The target was the IIA component of a PTS family glucose porter from Actinomycetota.

Target sequence: MSLTVRAPAAGRVVALDDVPDPVFSGRLIGPGLAIDPNRTGREGSDTAALAPITGTLSKIHPHAYVIVSPEGRAVLVHLGVDTVELDGRGFTVRVAAGDRIRAGDPVISWSPARIEAGGRSPFVPVIALDAKEEALTLPPAGTILAAGDAACTWA

Starting nanobody sequence: EVQLVESGGRLVRTGGSLRLSCAASGRGFGDYYFGWFRQAPGKEREVVAAIGRPAGTTWHADFVKGRFTISRDNAKNTVYLQMNSLKPEDTAVYYCAAVRLANDRPIYKAYWGQGTQVTVSS

Structure prediction before any mutation:
């Protein structure tokens, strides 16, 4: 029954406490981790944010998505902080709500470097929605992940 | 879209108890995640407890573990914070916050109440 949650972006693990948004740092919607993503490519070229789990795409916005496993466990990926304010600028959605998605599939193309250059944190919260904190086994802050690496385990 | 009104804050003695209420108006109460936050003078706002939807997994900060309990009553559209064994360091303005994750609304920003003052005297 253990679910592996895979990194939607390459980067360095950051504790949720360090995300500059009380929704995430306050665990309002669940426990998890964040990724300080690589600023991939010169001039801030686009990279793909990946599906963290296999399942059904239940929510999709230019800056955030939720995938629900066959067993009903949901993972939210949020691209940057306050990025809803961009109204989709800088994000290219590659999937549609209701799609069956495999872990590692590309979901949204975006640029962490461009988000940061625009004055917003590019941190990527990865949240186990409605989970108890003790159900997660999280990597230490500072851990380096490639996109698609096992990031945490949800028991 | 949701409006939050906190109540119940007052002066209490160390060791006392207090129950805060957060009345939510608007539709979809059962779809909201709620949290209690507090802010003491000169300090940053900090999370106290959070509760999920609608069956509500709860989380409590370590500094209130065993003393405070968050709960919700979906029939009354109200979230509570039961505070026991109060200490002077619990003195703060307490805020209720709400977030909803809907397919048709990309709202990942909390709605906040105006706060209620809790003062714990020696």

All structures and effects described here were predicted by computer models, and none was tested experimentally.

The first mutant changed glycine 35 to phenylalanine in the binder's CDR1 (numbering each chain sequentially), and binding was predicted to be far poorer. Gly35 had only grazed target Leu28, and with phenylalanine no reliable complex could be modelled. Glycine has no side chain, so it probably left room for the target that a bulky ring took away. The starting design remained the parent sequence.

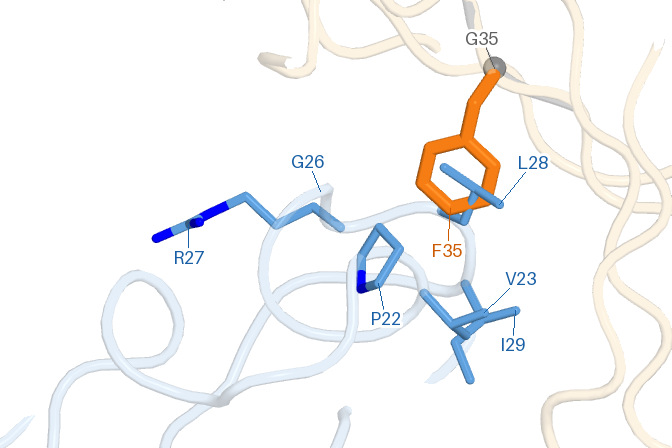
Glycine 35 to phenylalanine, laid onto the parent's pose, with the old residue gray, the new one orange, and target residues including Gly26, Leu28 and Ile29 blue. The close-ups each come from a single predicted structure, whose polar contacts are dashed; the text follows the consensus of the predictions, so the two can differ.

Changing tyrosine 33 to isoleucine, also in CDR1, resulted in a large predicted loss of binding. Tyr33 had rested against target Leu28, Ile29 and Asp130 and hydrogen-bonded to the aspartate. The mutant had no convincing bound position and was discarded. Isoleucine's shorter, nonpolar side chain could not have supplied that bond.

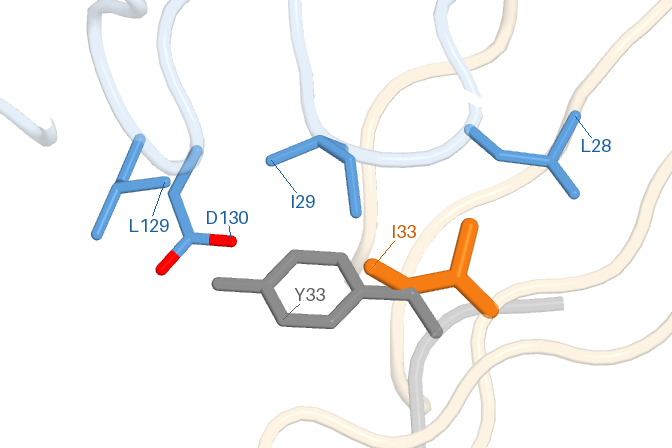
Tyrosine 33 to isoleucine, with target Leu28, Ile29, Leu129 and Asp130.

For tyrosine 33 to arginine, the predicted outcome was a gain of affinity. Arg33 still lay against target Leu28 and Ile29 and now formed a salt bridge with Asp130. A hydrocarbon stem with a positive tip plausibly suited this greasy patch beside an acid. Among other shifts, binder Ala50 and Ile107 reached target Arg27 and Lys59, respectively. This mutant became the parent sequence.

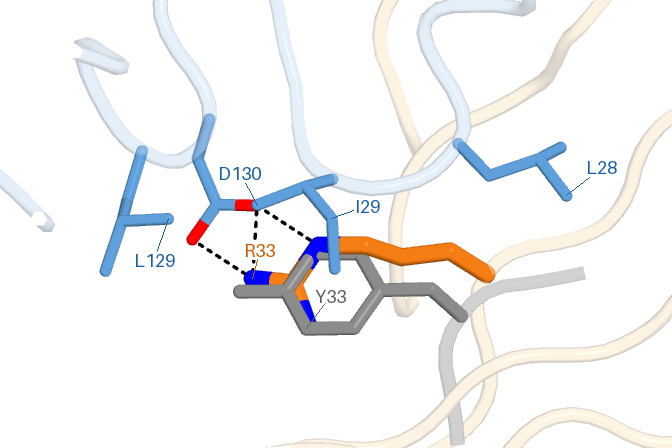
Tyrosine 33 to arginine, with target Leu28, Ile29, Leu129 and Asp130.

When arginine 105 was changed to lysine in CDR3, binding was expected to be comparable. Both residues formed a salt bridge with target Asp87, suggesting that either positive side chain would serve. Lysine gave up packing against Asp87, while backbone hydrogen bonds appeared between binder residues 104 and 105 and target His61. Arg105 was retained.

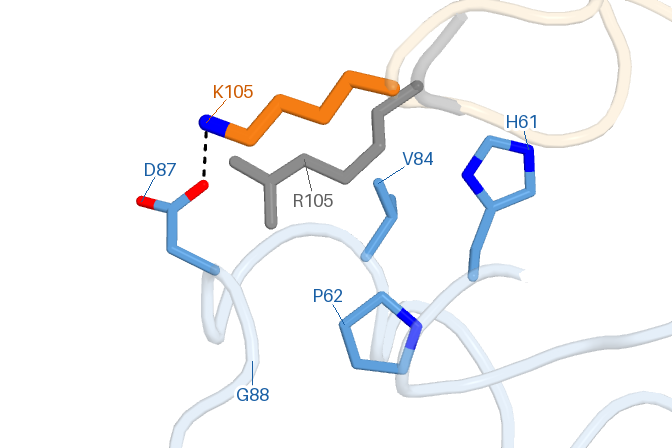
Arginine 105 to lysine, with target His61, Val84 and Asp87.

Mutating leucine 101 to glutamate in CDR3 led to a large loss of computed binding, so leucine stayed. Either side chain touched target Lys59, but glutamate made no salt bridge with it. Meanwhile, binder Tyr108 lost its hydrogen bond to target Asp21 and its contacts with Val23 and Phe24, meeting Leu76 instead. The new charge may therefore have done its harm by unsettling another part of the loop.

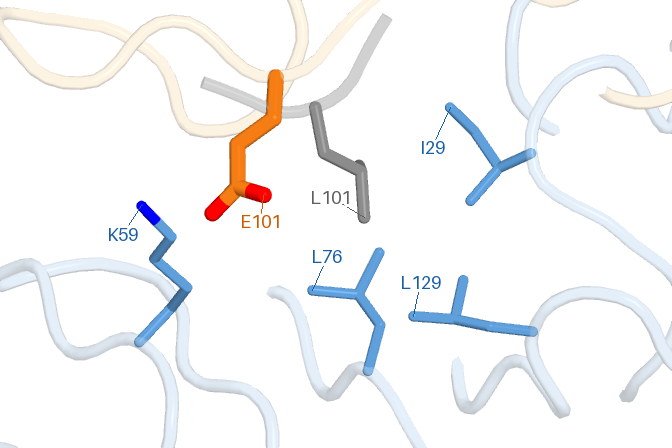
Leucine 101 to glutamate, with target Ile29, Lys59, Leu76 and Leu129.

For arginine 33 to leucine, the prediction was a steep fall in affinity, and the parent sequence stood. The mutant could not be placed on the target with confidence. Leucine might have suited target Leu28 and Ile29, but like isoleucine it offered no polar partner to Asp130.

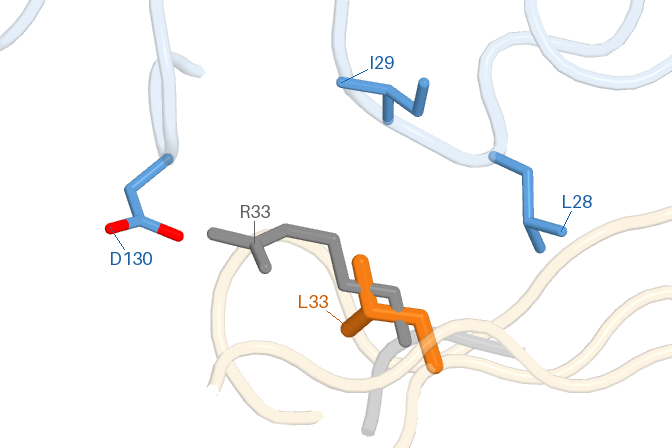
Arginine 33 to leucine, with target Leu28, Ile29 and Asp130.

With aspartate 104 changed to threonine in CDR3, modelled binding was about the same. Both side chains merely brushed target His61, and a new contact between binder Leu101 and target Leu76 brought no evident benefit. The mutation was not kept.

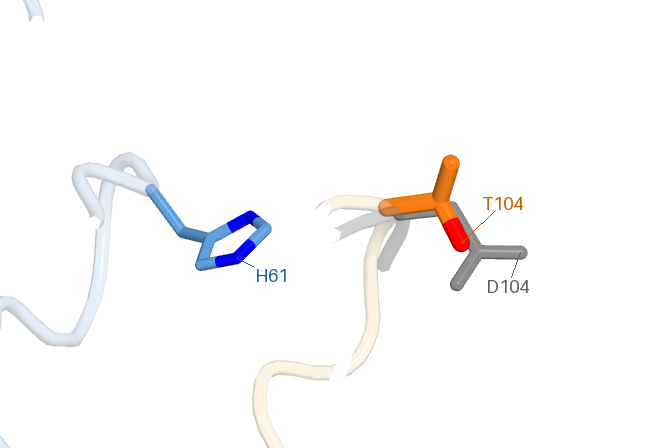
Aspartate 104 to threonine, with target His61.

Combining arginine 33 to glutamate with tyrosine 108 to arginine, in CDR3, produced a large predicted loss of binding and no dependable complex. Glutamate put a negative charge where Arg33 had paired with target Asp130, and arginine replaced a ring that had lain against target Val23, Phe24 and Ile29 while hydrogen-bonding to Asp21. Either mutation could have been responsible, and neither was carried forward.

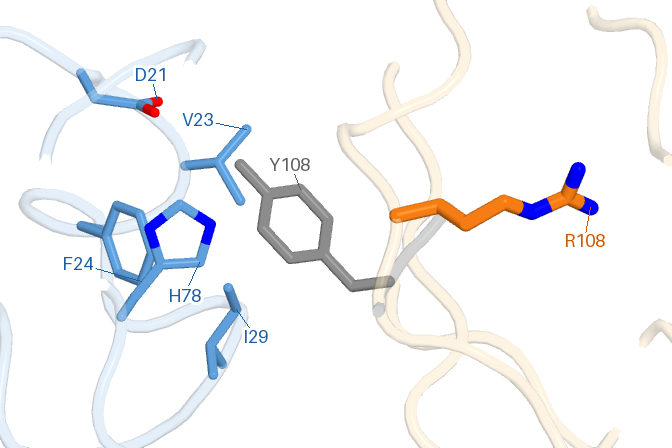
Tyrosine 108 to arginine, with target Asp21, Val23, Phe24, Ile29 and His78.

For proline 106 to glutamate in CDR3, the computed outcome was higher affinity, and Glu106 entered the parent sequence. Both residues leaned on target Val84, and binder Asp104 gained a backbone hydrogen bond to target His61. Removing proline's rigid ring may have let the loop settle more comfortably, although the contacts gave no firm explanation.

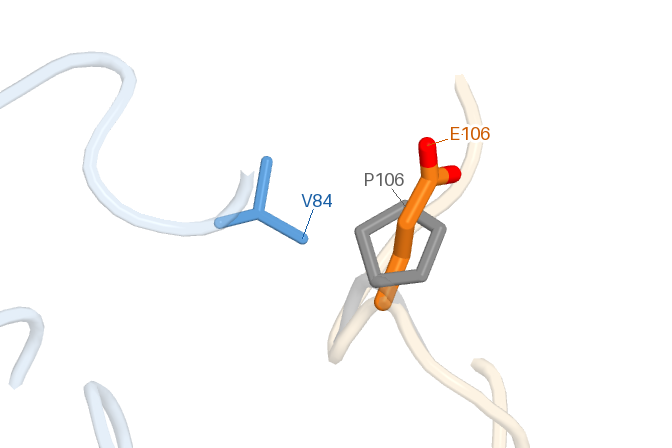
Proline 106 to glutamate, with target Val84.

When aspartate 104 was changed to tyrosine, predicted binding was comparable, and aspartate stayed. The backbone hydrogen bond to target His61 gave way to a glancing contact. That bond was apparently dispensable, and, as with threonine, the choice of side chain seemed to matter little.

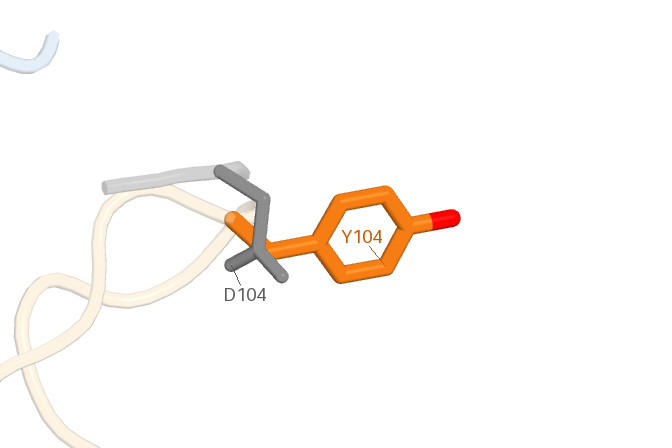
Aspartate 104 to tyrosine, with no target residue near enough to draw.

Mutating arginine 33 to histidine resulted in a loss of modelled binding. His33 touched target Leu28 and hydrogen-bonded to its backbone and to Asp130, but the salt bridge and the Ile29 contact were gone. Shorter and mostly neutral, histidine seemed only a partial substitute, and arginine was kept.

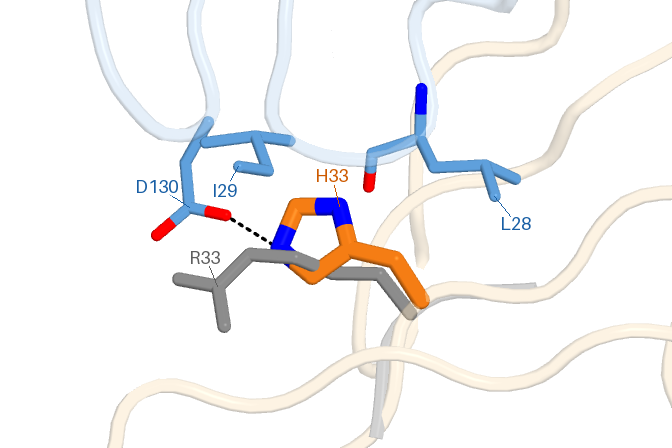
Arginine 33 to histidine, with target Leu28, Ile29 and Asp130.

For threonine 57 to lysine in CDR2 together with asparagine 103 to proline in CDR3, the prediction was a large loss of affinity. Residue 57 still contacted target Lys132, now bringing like charges together. Proline lost the hydrogen bond that Asn103 had made to target Lys59 and scarcely reached that residue. The two possible costs could not be separated, and both mutations were dropped.

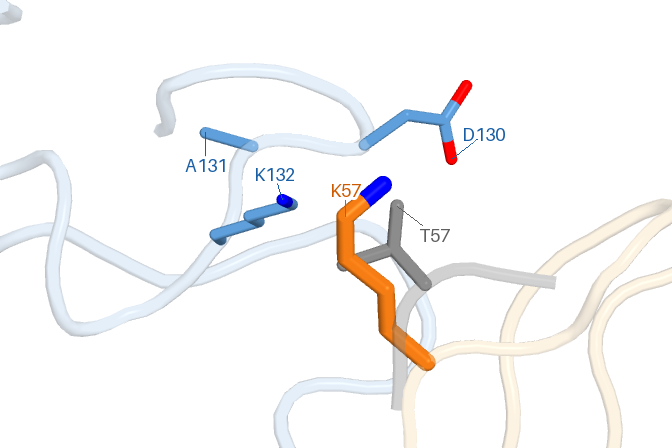
Threonine 57 to lysine, with target Asp130, Ala131 and Lys132.

With asparagine 103 changed to serine, binding was expected to be much the same. Serine preserved the hydrogen bond to target Lys59, so a smaller polar residue appeared sufficient. The parent sequence kept Asn103.

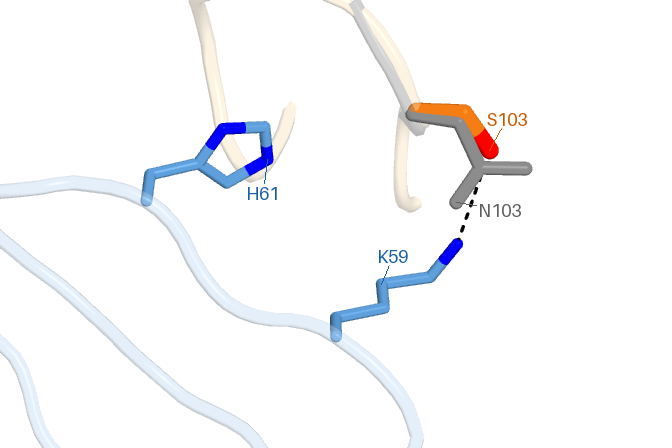
Asparagine 103 to serine, with target Lys59 and His61.

Making glycine 56 to aspartate and threonine 57 to alanine together in CDR2 gave a large improvement in predicted binding. Gly56 had made no lasting contact, whereas Asp56 lay against target Lys132 and formed a salt bridge with it. Residue 57 shifted from Lys132 to target Asp130, which also gained packing from binder Arg53 and Pro54 and a backbone hydrogen bond with Arg53. Binder Arg33 lost touch with target Leu28, as did binder Phe37 with target Pro22. Charge pairing and a closer fit of the loop may both have helped, but neither mutation was tried alone. Both joined the parent sequence.

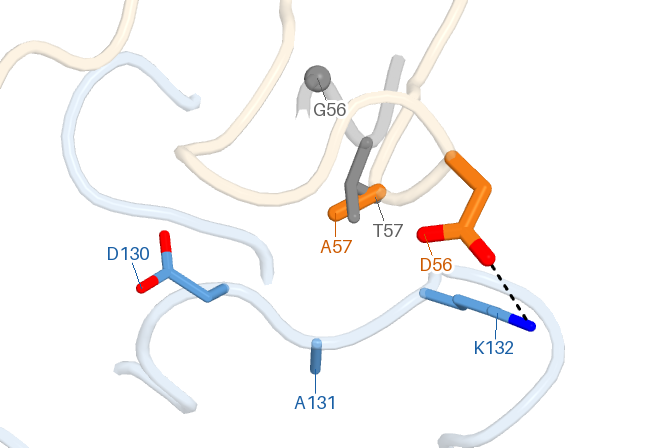
Glycine 56 to aspartate and threonine 57 to alanine, with target Asp130, Ala131 and Lys132.

For arginine 33 to tyrosine with arginine 105 to threonine, the predicted outcome was lower affinity. Tyr33 regained target Leu28 but offered Asp130 a hydrogen bond in place of a salt bridge. Thr105 lost the salt bridge to target Asp87 and only skimmed Val84. Some CDR2 contacts with Asp130 also disappeared, along with a hydrogen bond from binder Glu106 to target His63. Poorer charge pairing was a plausible cause, though each mutation's share was unclear, and neither was kept.

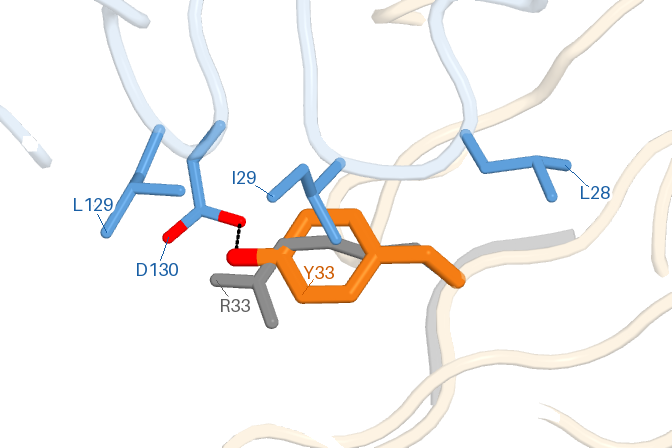
Arginine 33 to tyrosine, with target Leu28, Ile29, Leu129 and Asp130.

The best design overall thus carried tyrosine 33 to arginine, glycine 56 to aspartate, threonine 57 to alanine and proline 106 to glutamate. It was predicted to bind far better than the starting nanobody, and its interface was modelled with confidence.

Final sequence: EVQLVESGGRLVRTGGSLRLSCAASGRGFGDYRFGWFRQAPGKEREVVAAIGRPADATWHADFVKGRFTISRDNAKNTVYLQMNSLKPEDTAVYYCAAVRLANDREIYKAYWGQGTQVTVSS

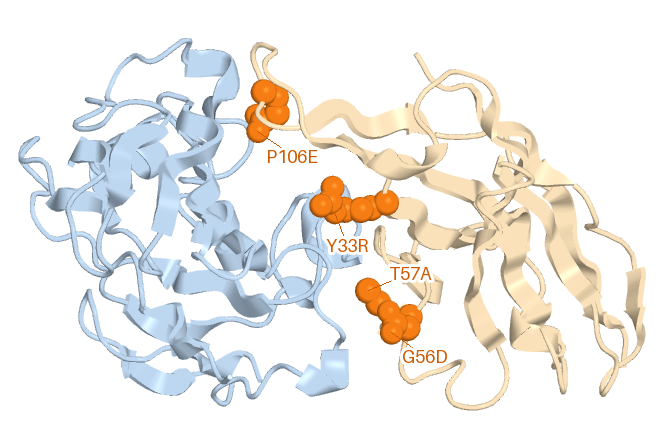
The whole final complex, with the target pale blue, the binder pale orange and the side chains that differ from the start as orange spheres.

The predictions favored a binder that matched this target's charges while covering its hydrophobic residues. Position 33 did best with arginine, long enough to lie against target Ile29 and pair with Asp130. In CDR2, acidic Asp56 and small Ala57 were favored as a pair, with Asp56 meeting target Lys132 and binder Arg53 adding a salt bridge to Asp130. In CDR3, arginine or lysine at 105 suited target Asp87, and asparagine or serine at 103 suited target Lys59. Glutamate was preferred to proline at 106, hydrogen-bonding to target His63 and His78 in the final model, while position 104 was tolerant.

Nonpolar cover came from binder Tyr108 on target Val23, Phe24 and Ile29, from binder Ile107 on target Ala64, Tyr65 and Val66, and from binder Phe37 and Val99 on target Leu28, although none was mutated on its own. The predictions argued against a bulky ring at 35, an aliphatic residue or histidine at 33, and glutamate in place of Leu101. Glutamate at 33, lysine at 57, proline at 103, threonine at 105 and arginine at 108 were also suspect, but only on the evidence of double mutants.